Substitutions in a minibinder against an ABM domain-containing protein

This site on an ABM domain-containing protein from Rhodobacterales posed a mixed chemical problem. Exposed hydrophobic side chains lay beside backbone groups available for hydrogen bonding, so a binder had to cover a greasy surface without leaving polar atoms buried and unpaired. All structures and binding outcomes here were predicted by computer, not measured.

Target sequence: MPIVAVGGLMPHPLRLGRFIALSQDSLKQASAHPGNLHAATHLFGVRAWSLTVWQDTAAMQDYARTGAHLQAMREISKVALASRFHRYPSDVVPSFAEARAVWLRAGRAD

Starting minibinder, 67 residues: MDISGMSPREILREMLRNYLLVLQRMLKASKKSDPEKFRKLKSMYYAVKRFAKANGFNFDLDFDPDD

Modelled complex:
Amino acid sequence: MPIVAVGGLMPHPLRLGRFIALSQDSLKQASAHPGNLHAATHLFGVRAWSLTVWQDTAAMQDYARTGAHLQAMREISKVALASRFHRYPSDVVPSFAEARAVWLRAGRAD
Amino acid sequence: MDISGMSPREILREMLRNYLLVLQRMLKASKKSDPEKFRKLKSMYYAVKRFAKANGFNFDLDFDPDD
Repeated sequence: MPIVAVGGLMPHPLRLGRFIALSQDSLKQASAHPGNLHAATHLFGVRAWSLTVWQDTAAMQDYARTGAHLQAMREISKVALASRFHRYPSDVVPSFAEARAVWLRAGRAD
Repeated sequence: MDISGMSPREILREMLRNYLLVLQRMLKASKKSDPEKFRKLKSMYYAVKRFAKANGFNFDLDFDPDD
């Protein structure tokens, strides 16, 4: 069952250089990963967004816990003012608009 | 905006522009209602604007928080 991972982050405006470097390295890692079905980043509203789609949970977790993405997570409190990630199963690669809508609903359900 | 294929400098430009526009809205909203918030946002606005200029970006944002 494919898994969508969507993150919404408010970059620290005075640390954008490091934020961008970590984001681009994470995007490269995602795109190169054998279990990756889709990888993209977007700007919308006050946030930078990551959208990745994985063939299964194991592939997603392997990406998340290694390499450039692991380094980005280690530094996230230094380069982002706020961040939240949401994961959900999907048979299709969503549009960014669809993934963001799911992310928004997940935050409200709290 | 899909930024996946953009260079680091192009992404920096778009993020700085977006941040300045967001700060501009927040400054307008807080100017009369929350002076302490306005003061902190103004300091951030000028810091981001100075950072953008130092990196060679000039945005045509017709806005002055002191007006």

The binder's N-terminal loop ran along a target strand, its first helix crossed the hydrophobic surface, and its second helix reached a target loop. Each step was made from, and compared with, the best design so far, called the baseline.

1. Binder Met1, whose backbone hydrogen-bonded to that of target Leu43, was changed to Tyr. With this substitution, predicted binding got worse, and the starting design remained the baseline. Tyr1 kept the bond and also leaned on Leu43, while the backbone of binder Asp2 gained a hydrogen bond to target His42. These contacts did not explain the loss.

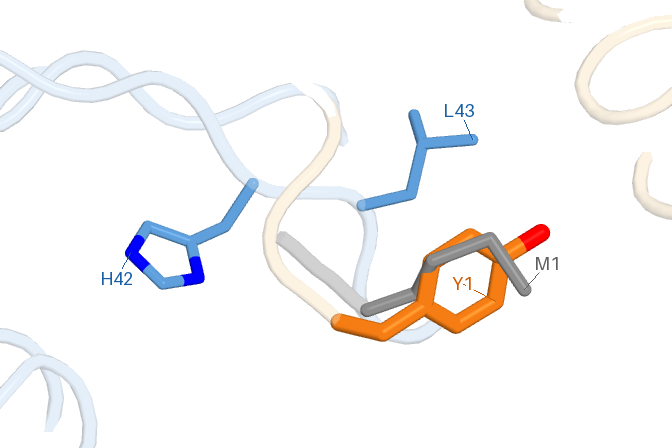
Met1 to Tyr, with the old side chain in gray, the new one in orange, and target His42 and Leu43 in blue. Each close-up shows one of several predicted models, with close polar atoms joined by dashes; only those that persist from model to model count as bonds in the text.

2. Binder Ala47, in the second helix against target Leu14, became Asp. Predicted binding stayed about level, and Ala was retained. Asp47 still touched Leu14, and the position may have been exposed enough for a carboxylate to remain hydrated.

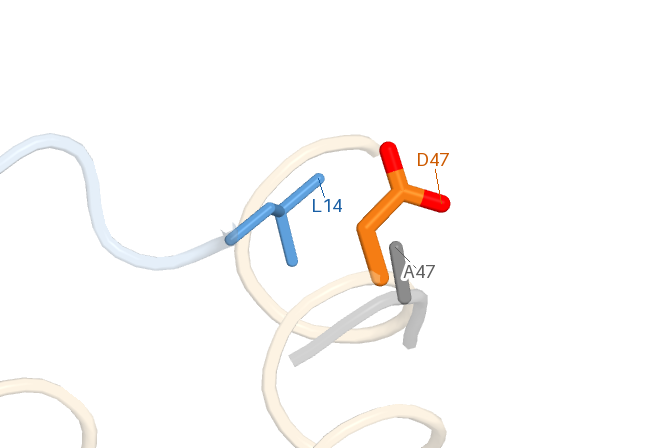
Ala47 to Asp beside target Leu14.

3. Binder Met44, a second-helix residue that only grazed target Pro13, became Val. The computed outcome was essentially no change, so the baseline stood. Val44 made no lasting contact with the target, suggesting that the methionine's light touch had contributed little.

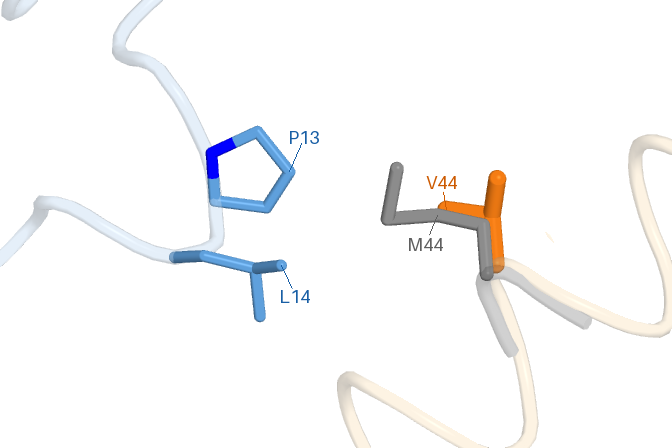
Met44 to Val near target Pro13 and Leu14.

4. Binder Val48, which rested on target Pro13 from the second helix, became Ala. The substitution largely spared predicted affinity but was not carried forward. Ala48 no longer reached the target consistently, so this contact was probably dispensable.

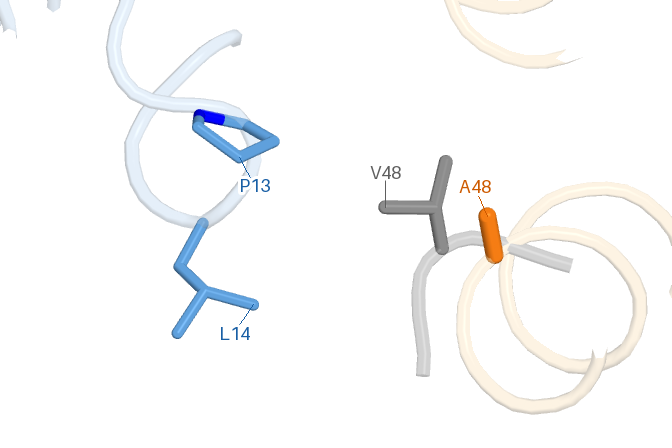
Val48 to Ala near target Pro13 and Leu14.

5. Binder Leu16, in the first helix against the target's own Leu16, became Lys. Carrying it, the binder was predicted to bind less well, and Leu stayed. Lys16 only brushed the target leucine, probably because a flexible, charged side chain favors water over a hydrophobic partner.

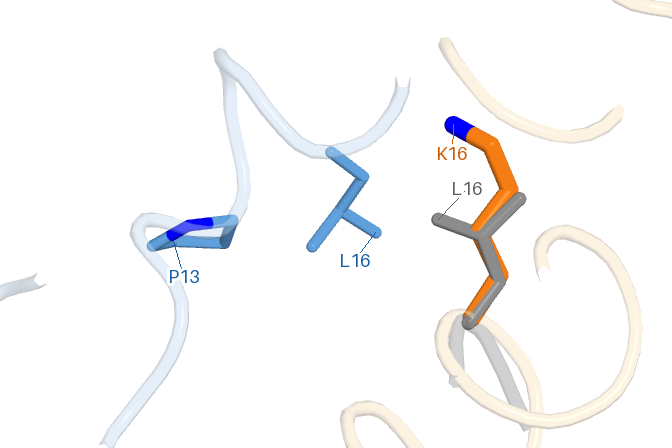
Binder Leu16 to Lys near target Pro13 and Leu16.

6. Binder Val22, a first-helix residue touching target Val46, became Gln. The model returned roughly unaltered binding, leaving the baseline in place. Gln22 also lay against Val46, and its methylene groups may have stood in for the valine.

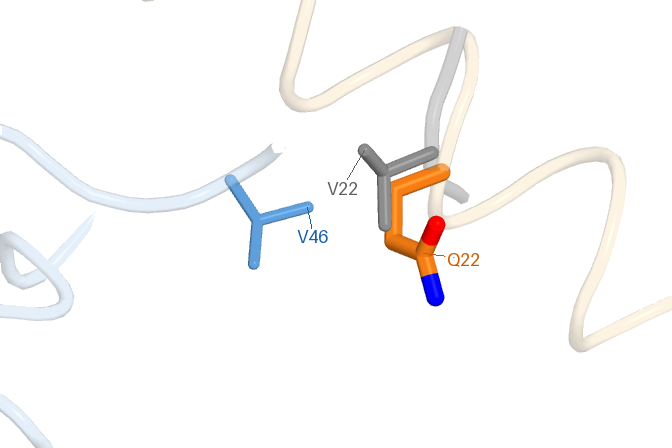
Val22 to Gln beside target Val46.

7. Binder Ala47, the neighbor of target Leu14, became Val. Here predicted binding stayed about where it was, and Ala was kept. Val47 preserved the contact. Since Ala, Asp and Val fared alike, this position appeared to ask little of its side chain.

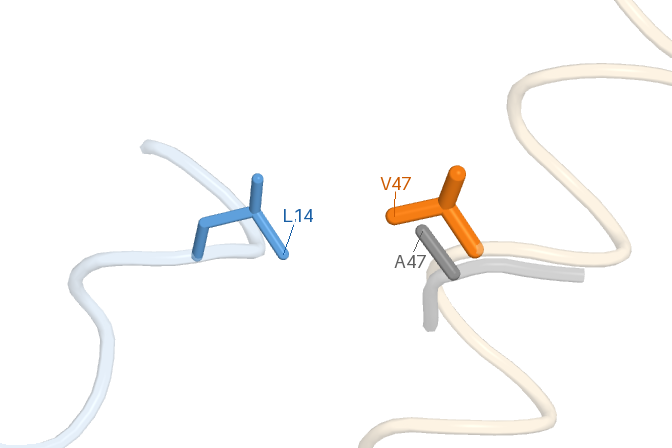
Ala47 to Val beside target Leu14.

8. Three binder substitutions came together: Asp2 to Glu, Ser4 to His and Met15 to His. In the loop, Asp2 had rested on target His42 and Ser4 had hydrogen-bonded to the backbone of target Thr41. Met15, in the first helix, had nestled among target Leu16, Phe19, Ile20 and Leu43. Predicted binding went down sharply, and the variant was dropped. It could not be placed reliably on the target, so its contacts were unknown. A polar ring in that hydrophobic cluster was a plausible cause, but the loop changes could also have contributed.

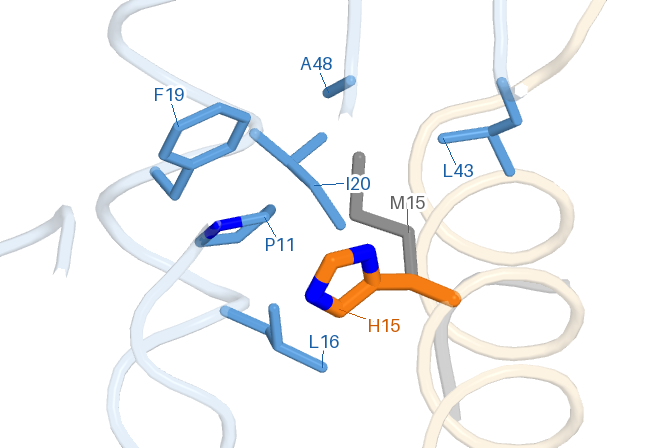
Met15 to His, with the variant laid onto the earlier design's pose, among target Pro11, Leu16, Phe19, Ile20 and Leu43.

9. This step changed binder Met1 to Leu, Asp2 to Gln and Pro8 to Asn. Met1 had paired with the backbone of target Leu43, Asp2 had touched target His42, and Pro8, in the first helix, had met target Gln24. The predicted outcome was a loss, and the baseline held. Leu1 and Gln2 kept the old contacts, Leu1 added packing against Leu43, and Asn8 met target Ile20 instead. Binder Ile3 lost His42, and hydrogen bonds disappeared between binder Ser4 and target Thr41 and between the binder's Met6 backbone and Gln24. The loop had probably loosened, though no single substitution could be blamed.

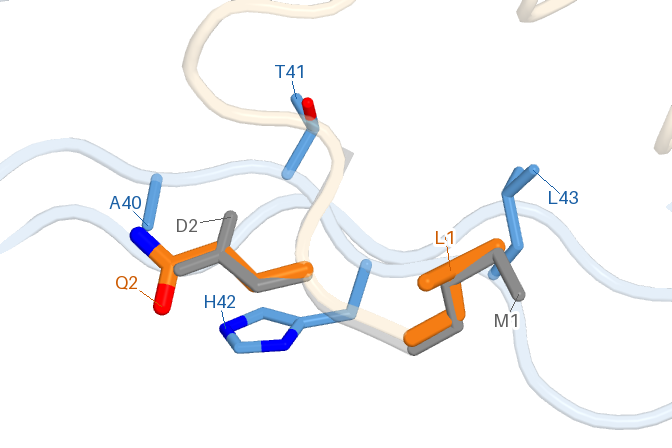
Met1 to Leu and Asp2 to Gln along target Ala40, Thr41, His42 and Leu43.

10. Next came binder Ser7 to Gln, Ile11 to Phe and Met44 to Trp. Ser7, in the loop, had skimmed target Gln24; Ile11, in the first helix, had lain against target Ile20 and Gln24; and Met44 had grazed target Pro13. The set severely compromised predicted affinity and was discarded. Gln7 and Phe11 kept the same partners, and Trp44 settled against target His12 and Pro13. However, binder Pro8 lost Gln24, and binder Met15 lost target Phe19 and Ile20. The combined bulk may have pushed the first helix away from the hydrophobic cluster.

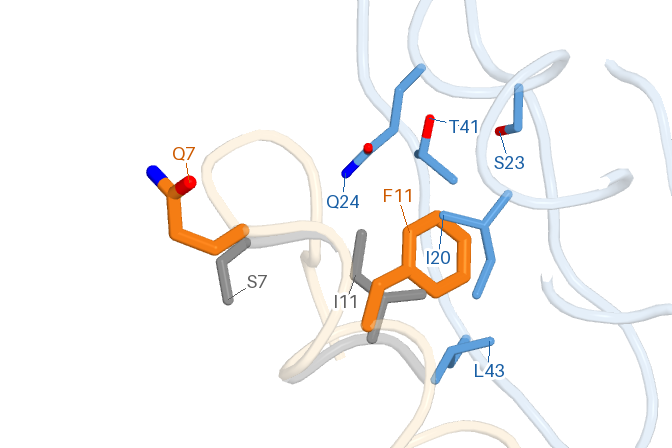
Ile11 to Phe and Ser7 to Gln near target Ile20, Ser23, Gln24, Thr41 and Leu43.

11. Binder Ser4, hydrogen-bonded to the backbone of target Thr41, became Asn. Relative to the baseline, this binder was impaired in modelled binding, so Ser remained. Asn4 kept the bond and reached target Ala40, but binder Ile3 lost target His42 and binder Met6 lost its backbone hydrogen bond to target Gln24. Fitting in the longer side chain probably shifted the loop.

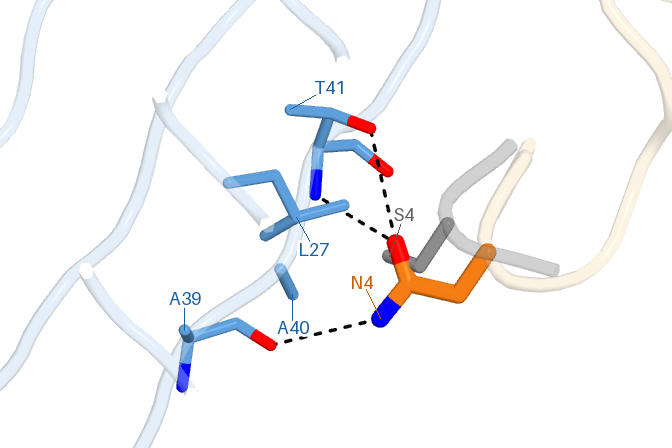
Ser4 to Asn near target Leu27, Ala39, Ala40 and Thr41.

12. This step combined binder Asp2 to Val, Met15 to Leu and Ala47 to Ile. The old residues had touched, respectively, target His42, the cluster around target Phe19, and target Leu14. The model returned greatly impaired binding, and none was kept. No trustworthy arrangement of the complex emerged. Branched leucine may have lacked methionine's reach and flexibility, but its effect could not be separated from the others.

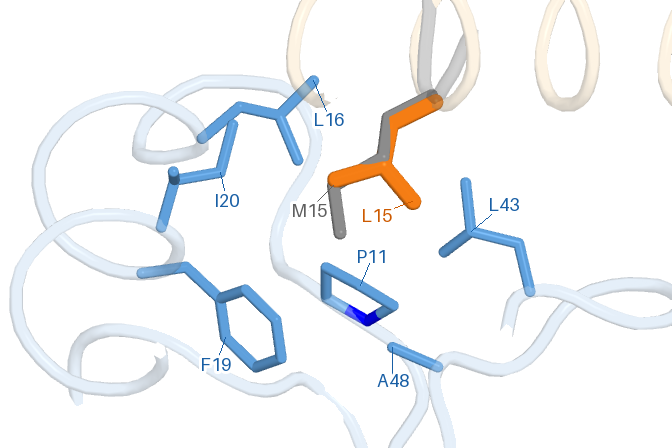
Met15 to Leu among target Pro11, Leu16, Phe19, Ile20 and Leu43.

13. Binder Ser4 to Tyr and Leu12 to Tyr came with Asn18 to Val. Ser4 had bonded to the backbone of target Thr41. In the first helix, Leu12 had covered target Leu16 and Ile20, and Asn18 had hydrogen-bonded to the backbone of target Gly45. With this trio, predicted binding got far worse, and the baseline stood. The binder's placement was too uncertain to read contacts. Valine's side chain cannot hydrogen-bond, and either tyrosine might have crowded the interface, so several causes were possible.

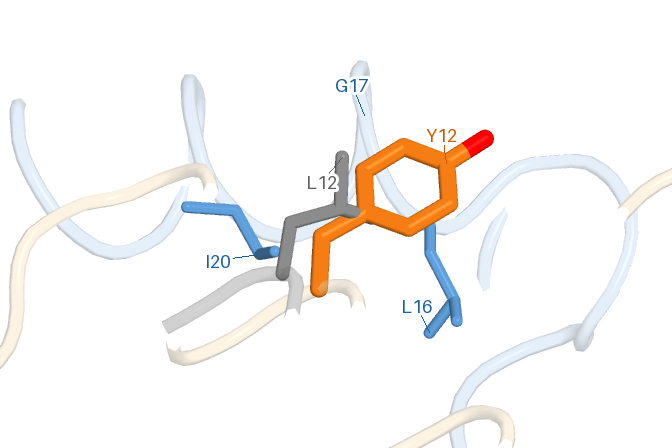
Leu12 to Tyr near target Leu16, Gly17 and Ile20.

14. Binder Met15, seated among target Leu16, Phe19, Ile20 and Leu43, became Asp. Predicted binding fell steeply, and Met was retained. The binder adopted a different pose, in which Asp15 touched target Met10 and formed a salt bridge with target Arg47. Burying a charge in the original cluster was probably too costly, and the new ion pair did not compensate.

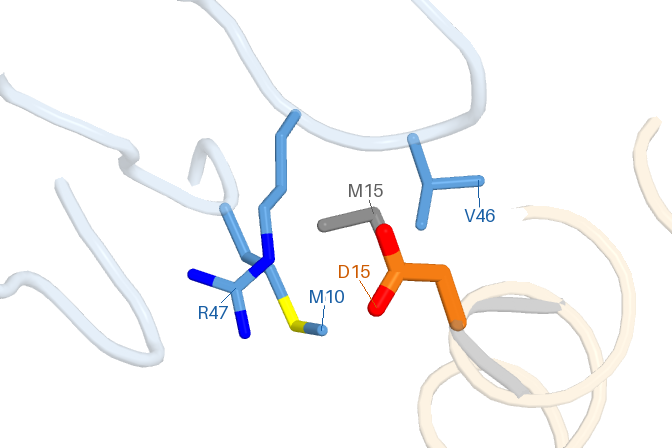
Met15 to Asp, with the old binder laid onto the new pose, near target Met10, Val46 and Arg47.

15. Binder Tyr19, a first-helix residue that lay on target Pro13 and hydrogen-bonded to the backbone of target Pro11, became Trp. The predicted outcome was an improvement, and this variant became the baseline. Trp19 kept both interactions and added target Met10, Val46 and Leu81, while binder Asn18 gained packing against target Gly45. The larger indole probably covered more hydrophobic surface while its NH replaced the hydroxyl as a hydrogen-bond donor.

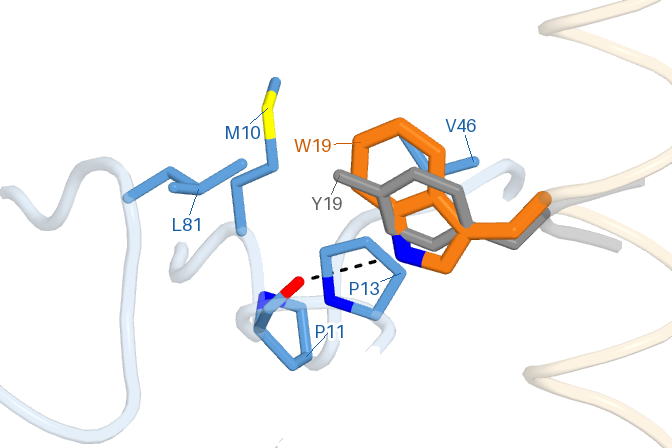
Tyr19 to Trp among target Met10, Pro11, Pro13, Val46 and Leu81.

16. Binder Val22, still against target Val46, became Tyr. The substitution left predicted affinity about the same and was not adopted. Tyr22 touched target Met10 as well as Val46, while binder Met15 lost a contact with target Pro11. These changes may have cancelled, or, as Gln had suggested, the position was simply tolerant.

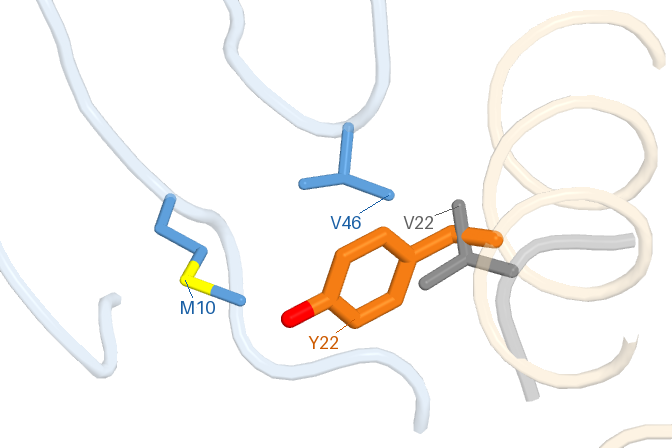
Val22 to Tyr beside target Met10 and Val46.

17. This step changed binder Met1 to Arg, Leu12 to Ile and Asn18 to Ser. On the target, Met1 had bonded to Leu43, Leu12 had covered Leu16 and Ile20, and Asn18 had both bonded to and rested on Gly45. Carrying all three, the binder was far weaker in predicted binding, and the baseline held. Those contacts survived except the packing against Gly45, and binder Asp2 gained a backbone hydrogen bond to target His42. However, binder Ile3, Ser4 and Met6 lost the same contacts as in step 9. A disturbed loop was again a possible cause, with no one substitution isolated.

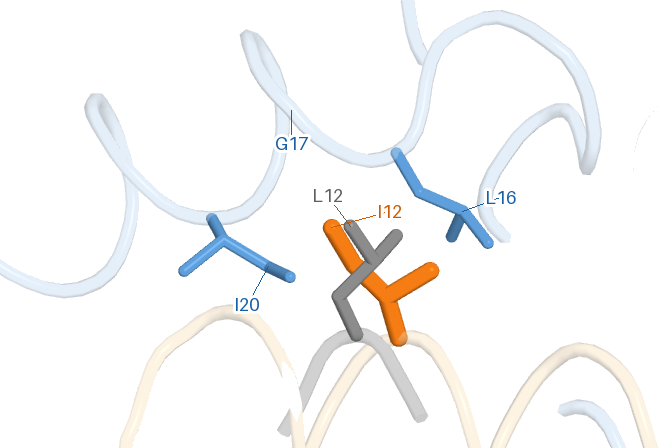
Leu12 to Ile near target Leu16, Gly17 and Ile20.

18. Binder Ile11 to Leu, Leu16 to His and Leu61 to Phe came together. Ile11 had touched target Ile20, binder Leu16 had met target Leu16, and Leu61, in a loop, had made no persistent target contact. The model returned improved binding, and all three entered the baseline. Leu11 and His16 kept the same partners, and Phe61 likewise lacked a lasting contact. Binder Glu14 now reached target Leu43, and binder Trp19 reached target Leu16. The first helix may have seated more closely, but the credit belonged to the set.

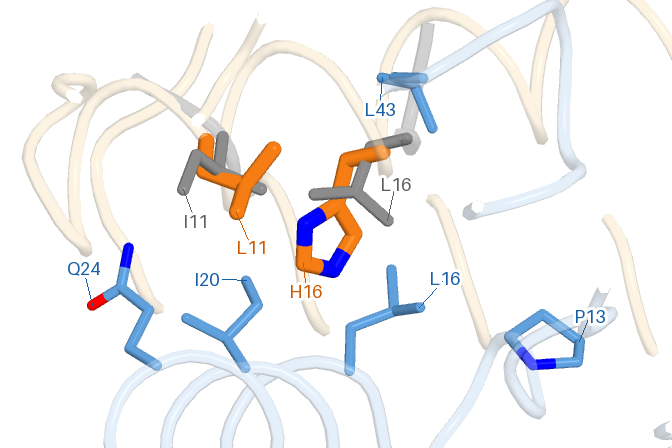
Binder Ile11 to Leu and Leu16 to His near target Pro13, Leu16, Ile20, Gln24 and Leu43.

The best design came from step 18 and carried Ile11 to Leu, Leu16 to His, Tyr19 to Trp and Leu61 to Phe. It was predicted to bind far better than the start, with a confidently modelled interface.

Final sequence: MDISGMSPRELLREMHRNWLLVLQRMLKASKKSDPEKFRKLKSMYYAVKRFAKANGFNFDFDFDPDD

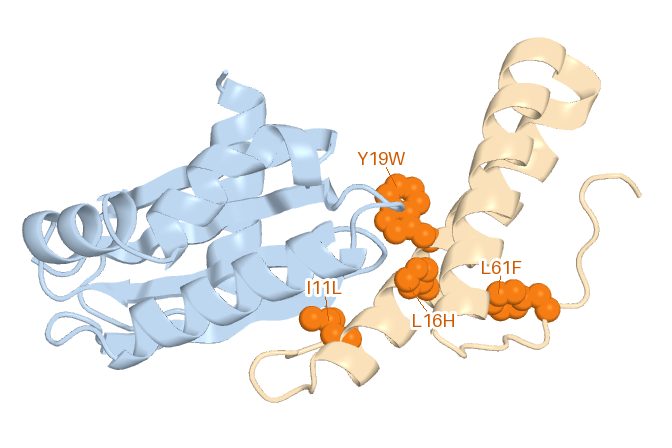
The final complex, with the target in pale blue, the binder in pale orange, and side chains that differ from the start as orange spheres.

The predictions favored an interface built on binder positions 15 and 19: a flexible, nonpolar Met15 against target Pro11, Leu16, Phe19, Ile20 and Leu43, and a large Trp19 that combined broad packing with a hydrogen bond to the target backbone. Aliphatic residues at binder positions 11 and 12 covered target Ile20, and binder Asn18 bonded to target Gly45, although these positions were never varied alone. At binder position 16, Leu or His maintained packing that Lys largely lost.

In the binder's loop, the predictions favored the original sequence, with Met1 and Ile3 pairing with the target strand and a small, hydrogen-bonding Ser4. Binder positions 22, 44, 47 and 48 tolerated the single substitutions tried, without benefit. The changes to avoid were Asp at position 15, Lys at 16, Tyr at 1 and larger residues at 4, along with combinations that added peripheral contacts while loosening the loop or drawing Met15 away from its hydrophobic cluster.